# Mutating a nanobody against a Butyrivibrio thioester hydrolase

The target was a YbgC/YbaW family acyl-CoA thioester hydrolase from Butyrivibrio.

Target sequence: MYNYERQVKYYETDKMGVVHHSNYIRWFEEARVEFMRDNDISYRHMEEEGIQIPVVSVSCKYKSPAKFDDDVIVKTWIKKFNGIIIELAYEVVDKNDGQIRVTGESSHCFVDDKTFKPINLKREREDLYNRFEKAAEE

Starting nanobody: EVQLQESGGGLVQAGGSLRLSCAASGSTDGIIVEGWYRQAPGKQREVVAVIIRGIGTKYVDSVKGRFTISRDNAKNTVYLQMNSLKPEDTAVYYCNVWFLGVDLWEEWGKGTLVTVSS

Structure prediction before any mutation:
């Protein structure tokens, strides 16, 4: 699990000071990028290895609103990994009292950047498979 | 089960154009990569153009600026518009789709021949 801290910005809110629902997906991406860096599976490293990681799907469930100037924590962890797909889970909470703002998920696959074919990391890149499997252990 | 039907191949003079179509019958849920490959006589099958969900379109360098891949979701059809055709574009063109379910699996069309005369 990785905790990404950020402050809600004015431009992320509507005129009532409430975070527009679309911004949570962007916060998921920010948290995902930092999670990957922290676990030696950074997007940069994967690109150097000739692998792209497209988003297959993303979803949000809205529990309570975050507002301008709130401090939030975006918690990120691997929900499922089998070498073909990685599913990430997200939980956005208020930093002060832990109140849940949003829960979410995203799924991703691995694609070779030269052949553009999907990759089974377990069969084709066991070294990277092991890094992701270690990152999923908590 | 998904079946892929290519159409639009044929004989064309160099500099000409063709439009290939790949119609999918059945469910297209779970598609992550779809597009076109080609195989020239005596050569291995190579990628031409694909649509990668979450990224967009990709082309092999030799067709950039000449070929355009697109999708009509209502018809479940992928197109390859081929302009400024060259004799070296002569090949059997195959539609290919990759699905993500419990495992990865792919489907291929039967292929359509494109012949570019000089």
């Amino acid at each position: 699990m990785y905790n990404y801290e950020r402050q809600v910005k004015y431009y992320e809110t509507d005129k009532m000071g409430v975070v527009h629902h679309s911004n949570y997906i962007r916060w998921f991406e920010e948290a995902r990028v930092e999670f990957m860096r922290d676990n030696d599976i950074s997007y940069r490293h994967m690109e150097e290895e000739g692998i792209q990681i497209p988003v297959v799907s993303v979803s949000c469930k809205y529990k309570s609103p975050a507002k301008f100037d709130d401090d939030v924590i975006v918690k990120t962890w691997i929900k499922k990994f089998n070498g073909i797909i990685i599913e990430l889970a997200y939980e956005v909470v208020d930093k002060n009292d832990g109140q849940i703002r949003v829960t979410g998920e995203s799924s991703h696959c691995f694609v070779d950047d030269k052949t553009f074919k999907p990759i089974n990391l377990k069969r084709e890149r066991e070294d990277l498979y092991n890094r992701f499997e270690k990152a999923a252990e908590e | 089960e998904v079946q892929l039907q290519e159409s639009g191949g044929g004989l064309v003079q160099a500099g000409g154009s063709l439009r290939l179509s790949c119609a999918a019958s059945g469910s297209t849920d779970g598609i992550i990569v779809e597009g076109w490959y080609r195989q020239a006589p005596g050569k291995q099958r190579e990628v031409v153009a694909v649509i990668i969900r979450g990224i967009g379109t990709k082309y092999v360098d030799s067709v950039k600026g000449r070929f355009t891949i697109s999708r009509d979701n209502a018809k479940n059809t992928v197109y390859l518009q081929m302009n400024s055709l060259k004799p070296e574009d002569t090949a059997v063109y195959y539609c290919n789709v990759w699905f993500l379910g419990v495992d990865l699996w792919e489907e291929w069309g039967k292929g359509t021949l494109v012949t570019v005369s000089s």

All structures and outcomes here came from computation, and none was measured in an experiment.

1. The first variant combined Leu100Lys and Asp103Pro in the nanobody's CDR3 loop, where Leu100 rested on target Ile85 and Asp103 grazed target Ile84. It was predicted to bind worse than the starting design, which remained the baseline. Both contacts survived, so the cost may have come from a charge beside a hydrophobic residue, from proline restricting the loop, or both.

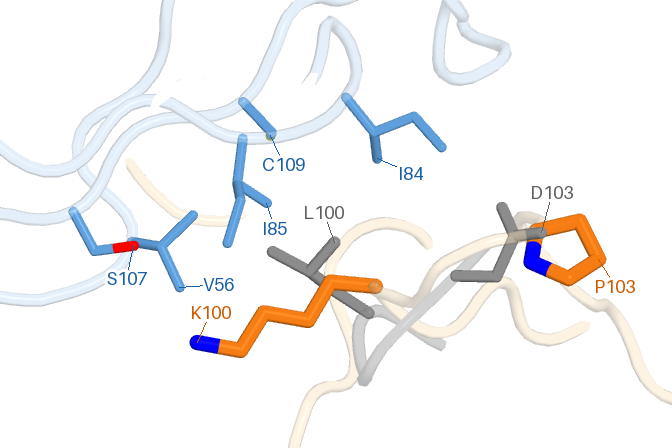
Leu100Lys and Asp103Pro near target Ile84 and Ile85, with old side chains in gray, new ones in orange and target residues in blue. These views use one predicted model apiece and draw its polar contacts as dashes; the description keeps to bonds found in a majority of the models.

2. Lys58Trp replaced a CDR2 lysine that lay against target Phe116. The modelled interface deteriorated sharply. No reliable pose emerged, leaving only the guess that tryptophan was too bulky there.

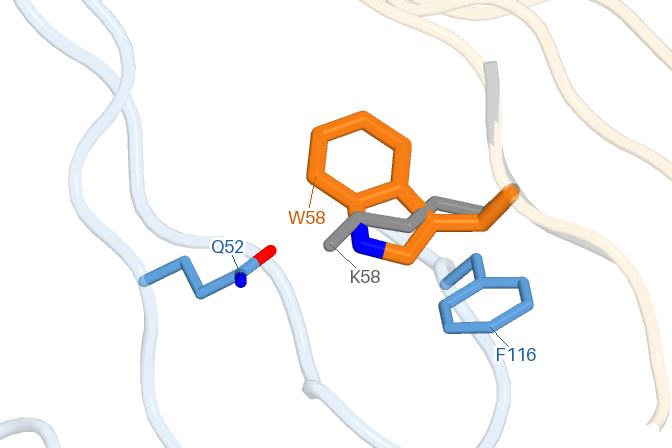
Lys58Trp laid onto the earlier design's pose, beside target Gln52 and Phe116.

3. Val102Gly removed a CDR3 side chain with no consistent target contact. Predicted binding was essentially unchanged, and the baseline stayed. Glycine only brushed target Asn82, and the valine had probably contributed little.

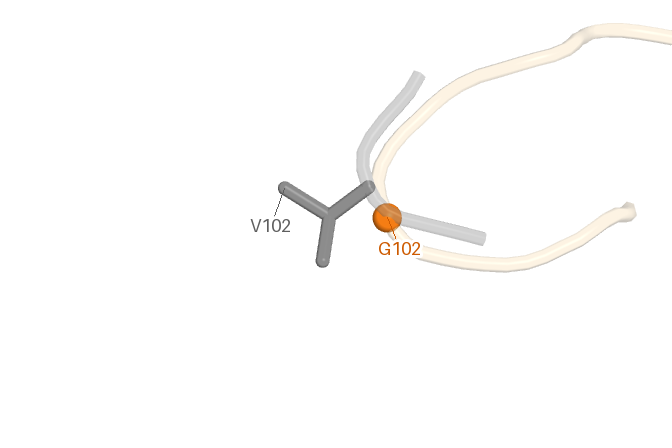
Val102Gly, with no target residue close enough to draw.

4. Val102Asp put a negative charge at the same uninvolved position. This variant was predicted to bind better and became the baseline. Asp102 lightly touched target Asn82 and Ile84, while nanobody Leu104 gained contact with target Asn120 and nanobody Tyr37 lost its hydrogen bond to the backbone of target Thr115. With so little direct contact, the benefit may have come from how the loop settled.

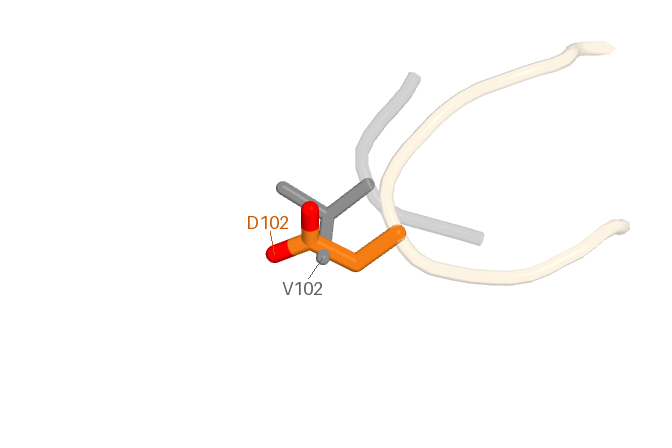
Val102Asp, with no target residue near enough to appear.

5. Lys58Leu exchanged the lysine on target Phe116 for a shorter, branched hydrophobic residue. Predicted binding was far worse. Leucine still met Phe116 and the nanobody's Tyr37 hydrogen bond returned, but its Ile52 lost target Val111 and Phe116, and its Ile55 lost target Gln52. In this setting, leucine seemed to unsettle the rest of CDR2 without enough compensation.

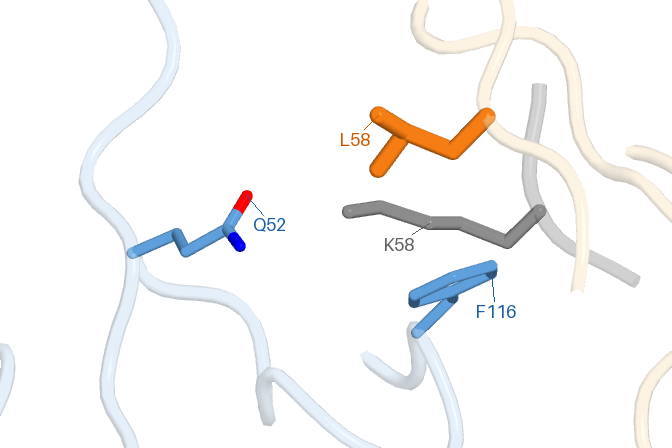
Lys58Leu beside target Gln52 and Phe116.

6. Lys58Leu was next paired with Phe99Ser, changing both the lysine on target Phe116 and a CDR3 phenylalanine with no steady partner. The modelled interface deteriorated greatly. Ser99 found no partner either, and the nanobody lost contacts from Ile52, Ile55 and Leu104 to target Phe116, Gln52 and Ile119, respectively. Lys58Leu alone had been costly, so the serine's share was unclear.

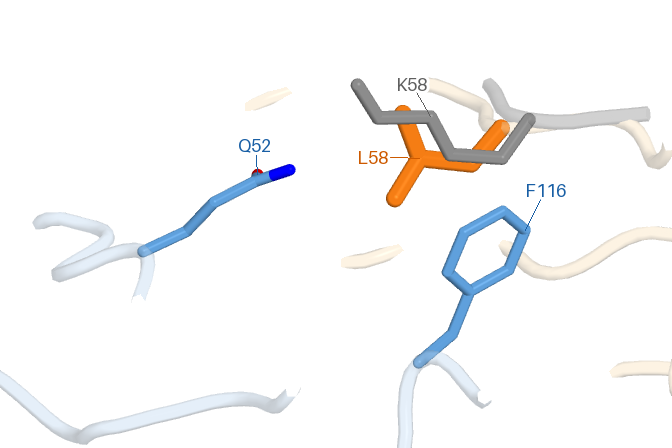
The Lys58Leu mutation of this pair, near target Gln52 and Phe116.

7. Another variant joined Lys58Leu to Trp98Ile, replacing residues that lay on target Phe116 and Pro118, respectively. It was predicted to bind much worse. Ile98 touched target Lys117 and Pro118, but despite some gains elsewhere, CDR2 again shed contacts and nanobody Ile32 left target Cys109. The leucine could have accounted for much of the decline.

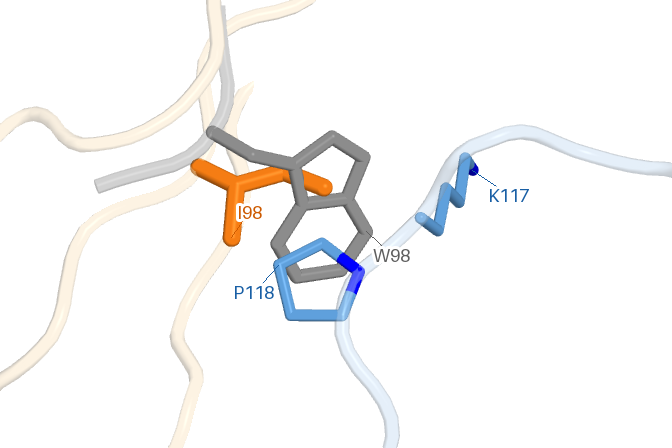
Trp98Ile beside target Lys117 and Pro118.

8. Val33Ser altered a CDR1 valine that only skimmed target Phe116 and Pro118. The modelled interface deteriorated severely. Serine kept those light contacts and the nanobody's Tyr37 hydrogen bond returned, but its Ile32 lost target Cys109. The valine may have supported the shape of CDR1, a role that a small polar residue would fill poorly.

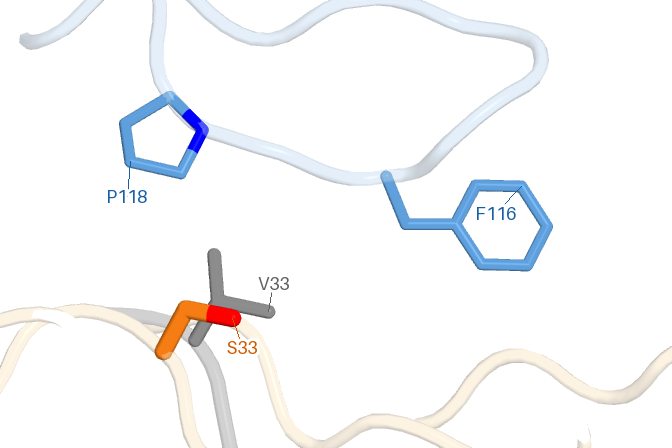
Val33Ser near target Phe116 and Pro118.

9. Ile32Leu and Trp98Ile came together, at positions that both touched target Pro118, with Ile32 also reaching target Cys109. The pair was predicted to bind far worse. Yet those contacts persisted, Ile98 added target Lys117, and nanobody Glu106 formed a salt bridge with that lysine. The contacts did not explain the result, and neither mutation could be singled out.

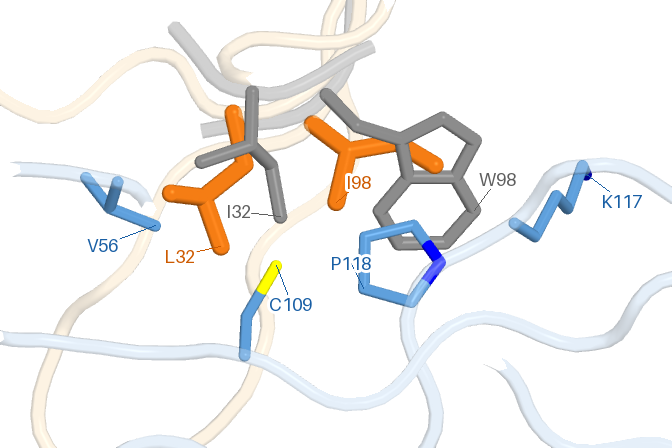
Ile32Leu and Trp98Ile with target Cys109, Lys117 and Pro118.

10. Tyr59Leu and Asp103Gly replaced a tyrosine at the edge of target Phe116 and an aspartate that, in this baseline, formed a salt bridge with target Arg123. Predicted binding worsened. Leu59 made no lasting contact, Gly103 merely grazed target Ile84, and nanobody Leu104 lost target Ile119 and Asn120. Losing the charge pair and loosening CDR3 were plausible causes, though Tyr59Leu may have contributed.

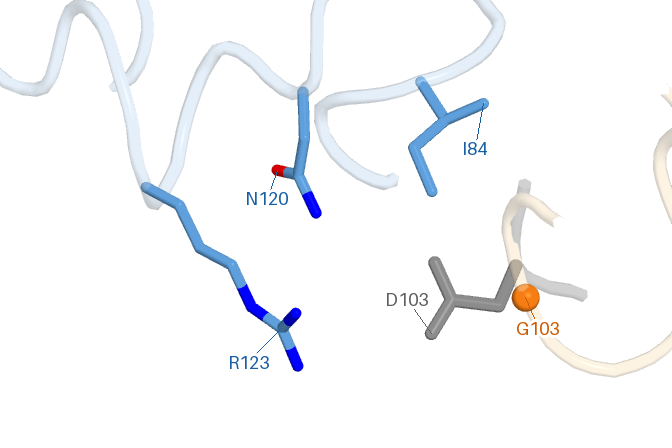
Asp103Gly near target Ile84, Asn120 and Arg123.

11. Trp98Ile and Leu100Trp changed the tryptophan on target Pro118 and the leucine on target Ile84 and Ile85. A large deterioration of the modelled interface followed. Ile98 met target Lys117 and Pro118, Trp100 kept only Ile85, and nanobody Leu104 lost target Asn120. Every variant with Ile98 had fared badly, hinting that a ring suited this position, but each had carried a second mutation.

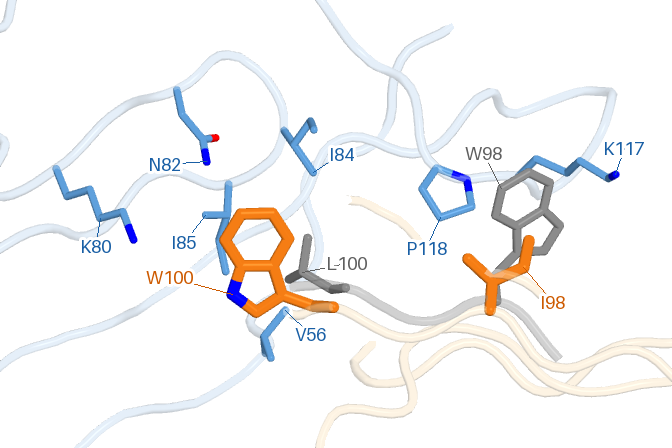
Trp98Ile and Leu100Trp among target Ile84, Ile85, Lys117 and Pro118.

12. Gly56Ala accompanied Lys58Leu, adding a methyl group where glycine had no stable contact and replacing the lysine on target Phe116. The modelled interface improved, and both mutations entered the baseline. The pose shifted, with Ala56 settling on target Val56 and Leu58 on Phe116. Nanobody Ile52 traded target Val111 and Phe116 for Cys109, and nanobody Ile55 lost target Gln52, while framework residues Tyr37 and Val47 engaged target Thr115. Since Lys58Leu alone had done so poorly, alanine made the difference, probably by giving CDR2 a hydrophobic foothold in the new pose. Gly56Ala was not tried alone.

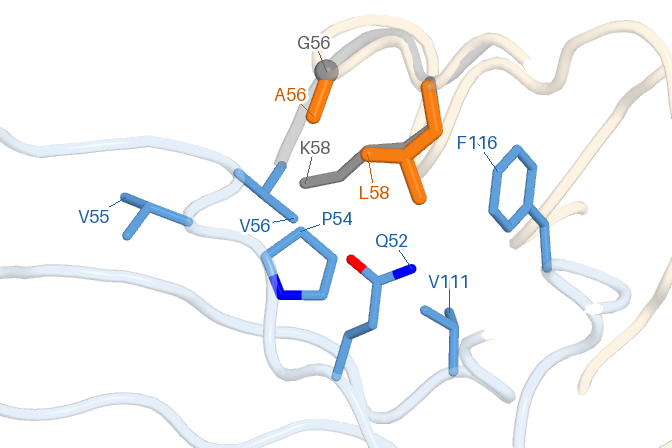
Gly56Ala and Lys58Leu near target Pro54, Val56 and Phe116, with the old binder laid onto the new pose.

13. Leu58Met placed a longer, unbranched side chain where leucine touched target Phe116. Predicted binding held level, so leucine stayed. Methionine also reached target Pro54 and Val111, and nanobody Tyr37 and Glu106 picked up target Lys117. Either hydrophobic residue apparently served in this pose, and extra contacts brought no clear advantage.

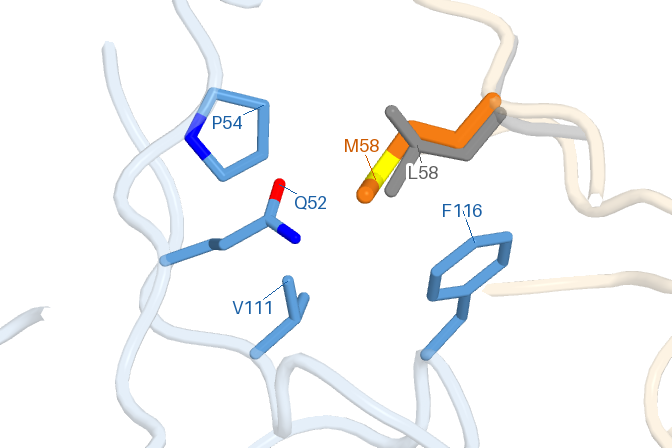
Leu58Met with target Pro54, Val111 and Phe116.

14. Trp98Phe shrank the aromatic side chain lying on target Lys117 and Pro118. The modelled interface was about as good as before, and tryptophan was retained. Phenylalanine kept both contacts, suggesting that a smaller flat ring was enough to cover the proline.

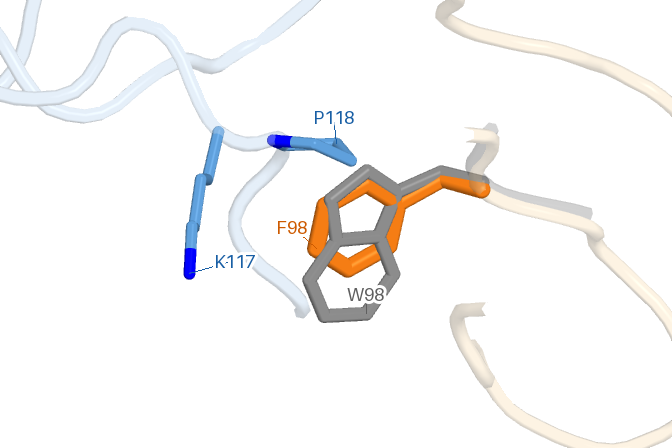
Trp98Phe against target Lys117 and Pro118.

15. Leu104Ser replaced a CDR3 leucine nestled among target Ile84, Pro118, Ile119 and Asn120. The variant was predicted to bind worse. Serine made only faint contact with Ile84 and Asn120, and nanobody Asp103 lost its hydrogen bond to Asn120. Gains elsewhere apparently could not replace leucine's cover of this largely hydrophobic patch.

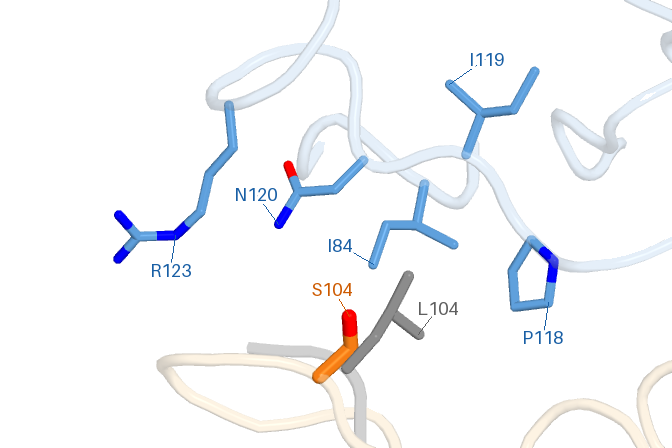
Leu104Ser among target Ile84, Pro118, Ile119 and Asn120.

16. Asp103Leu swapped out the aspartate that hydrogen-bonded to target Asn120 and formed a salt bridge with target Arg123. The modelled interface deteriorated. Leucine could make neither interaction and just brushed target Ile84. Although nanobody Ile32 and Leu100 gained contacts, its Arg53 lost target Ile85, Glu87 and Ser107. The lost polar interactions probably outweighed the added packing.

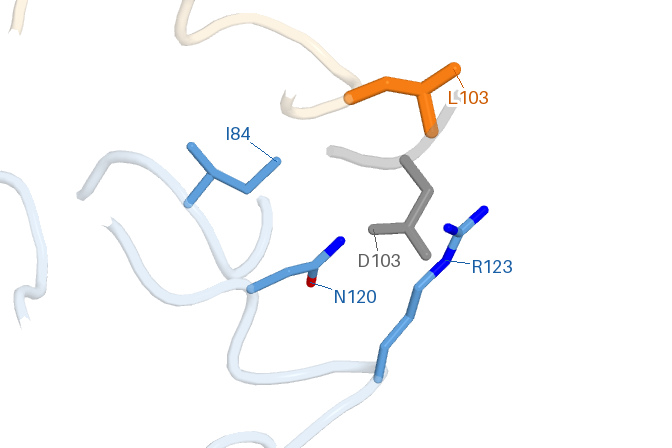
Asp103Leu near target Ile84, Asn120 and Arg123.

17. Asp103Glu lengthened the same acidic partner of target Asn120 and Arg123. Predicted binding hardly moved, and the baseline kept aspartate. Glutamate preserved the salt bridge without the hydrogen bond, suggesting that the charge mattered more.

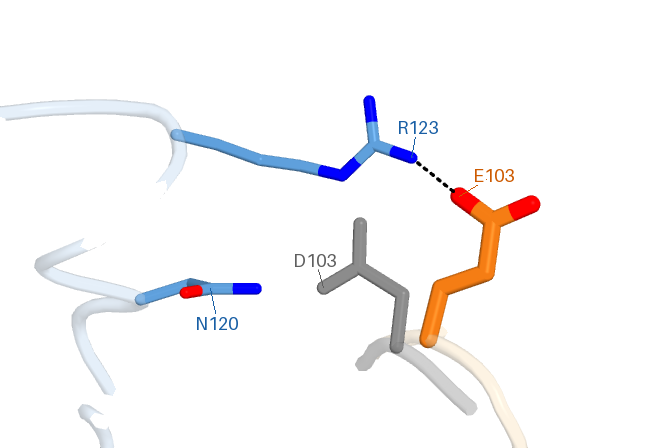
Asp103Glu beside target Asn120 and Arg123.

The best design overall was variant 12, carrying Gly56Ala, Lys58Leu and Val102Asp. It was predicted to bind far better than the starting nanobody, with a confidently modelled interface.

Final sequence: EVQLQESGGGLVQAGGSLRLSCAASGSTDGIIVEGWYRQAPGKQREVVAVIIRGIATLYVDSVKGRFTISRDNAKNTVYLQMNSLKPEDTAVYYCNVWFLGDDLWEEWGKGTLVTVSS

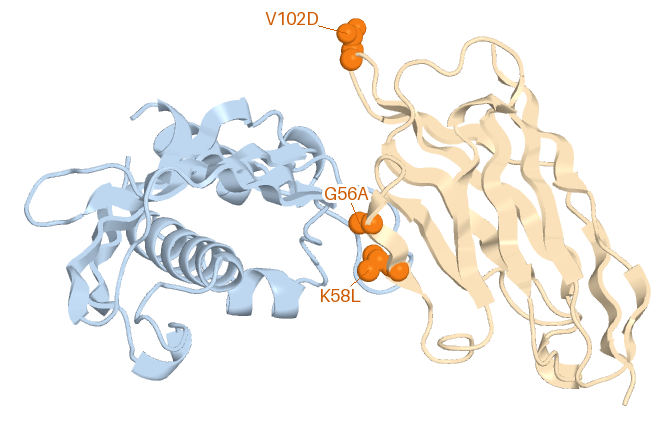
The final complex, with the target in pale blue, the nanobody in pale orange and the side chains that differ from the start as orange spheres.

Against this target, the predictions favored broad hydrophobic contact supported by charge pairs. Nanobody Val47, Val50 and Leu58 covered target Phe116, nanobody Ile32 and Ile52 met target Cys109, and nanobody Ile55 and Ala56 sat on target Val56. Around target Pro118, the preferred binder had valine at 33, leucine at 104 and an aromatic ring, either tryptophan or phenylalanine, at 98. It also had an acidic residue at 103 facing target Arg123, and aspartate at the peripheral position 102. Nanobody Arg53 paired with target Glu87, though it was never varied.

The predictions argued against serine at nanobody positions 33 and 104, loss of the charge at 103 and, at least in the starting design, tryptophan at 58. Isoleucine at 98 and lysine or tryptophan at 100 were suspect but never isolated. Position 58 depended on its surroundings: leucine or methionine suited the shifted pose, and leucine was favored only with alanine at 56.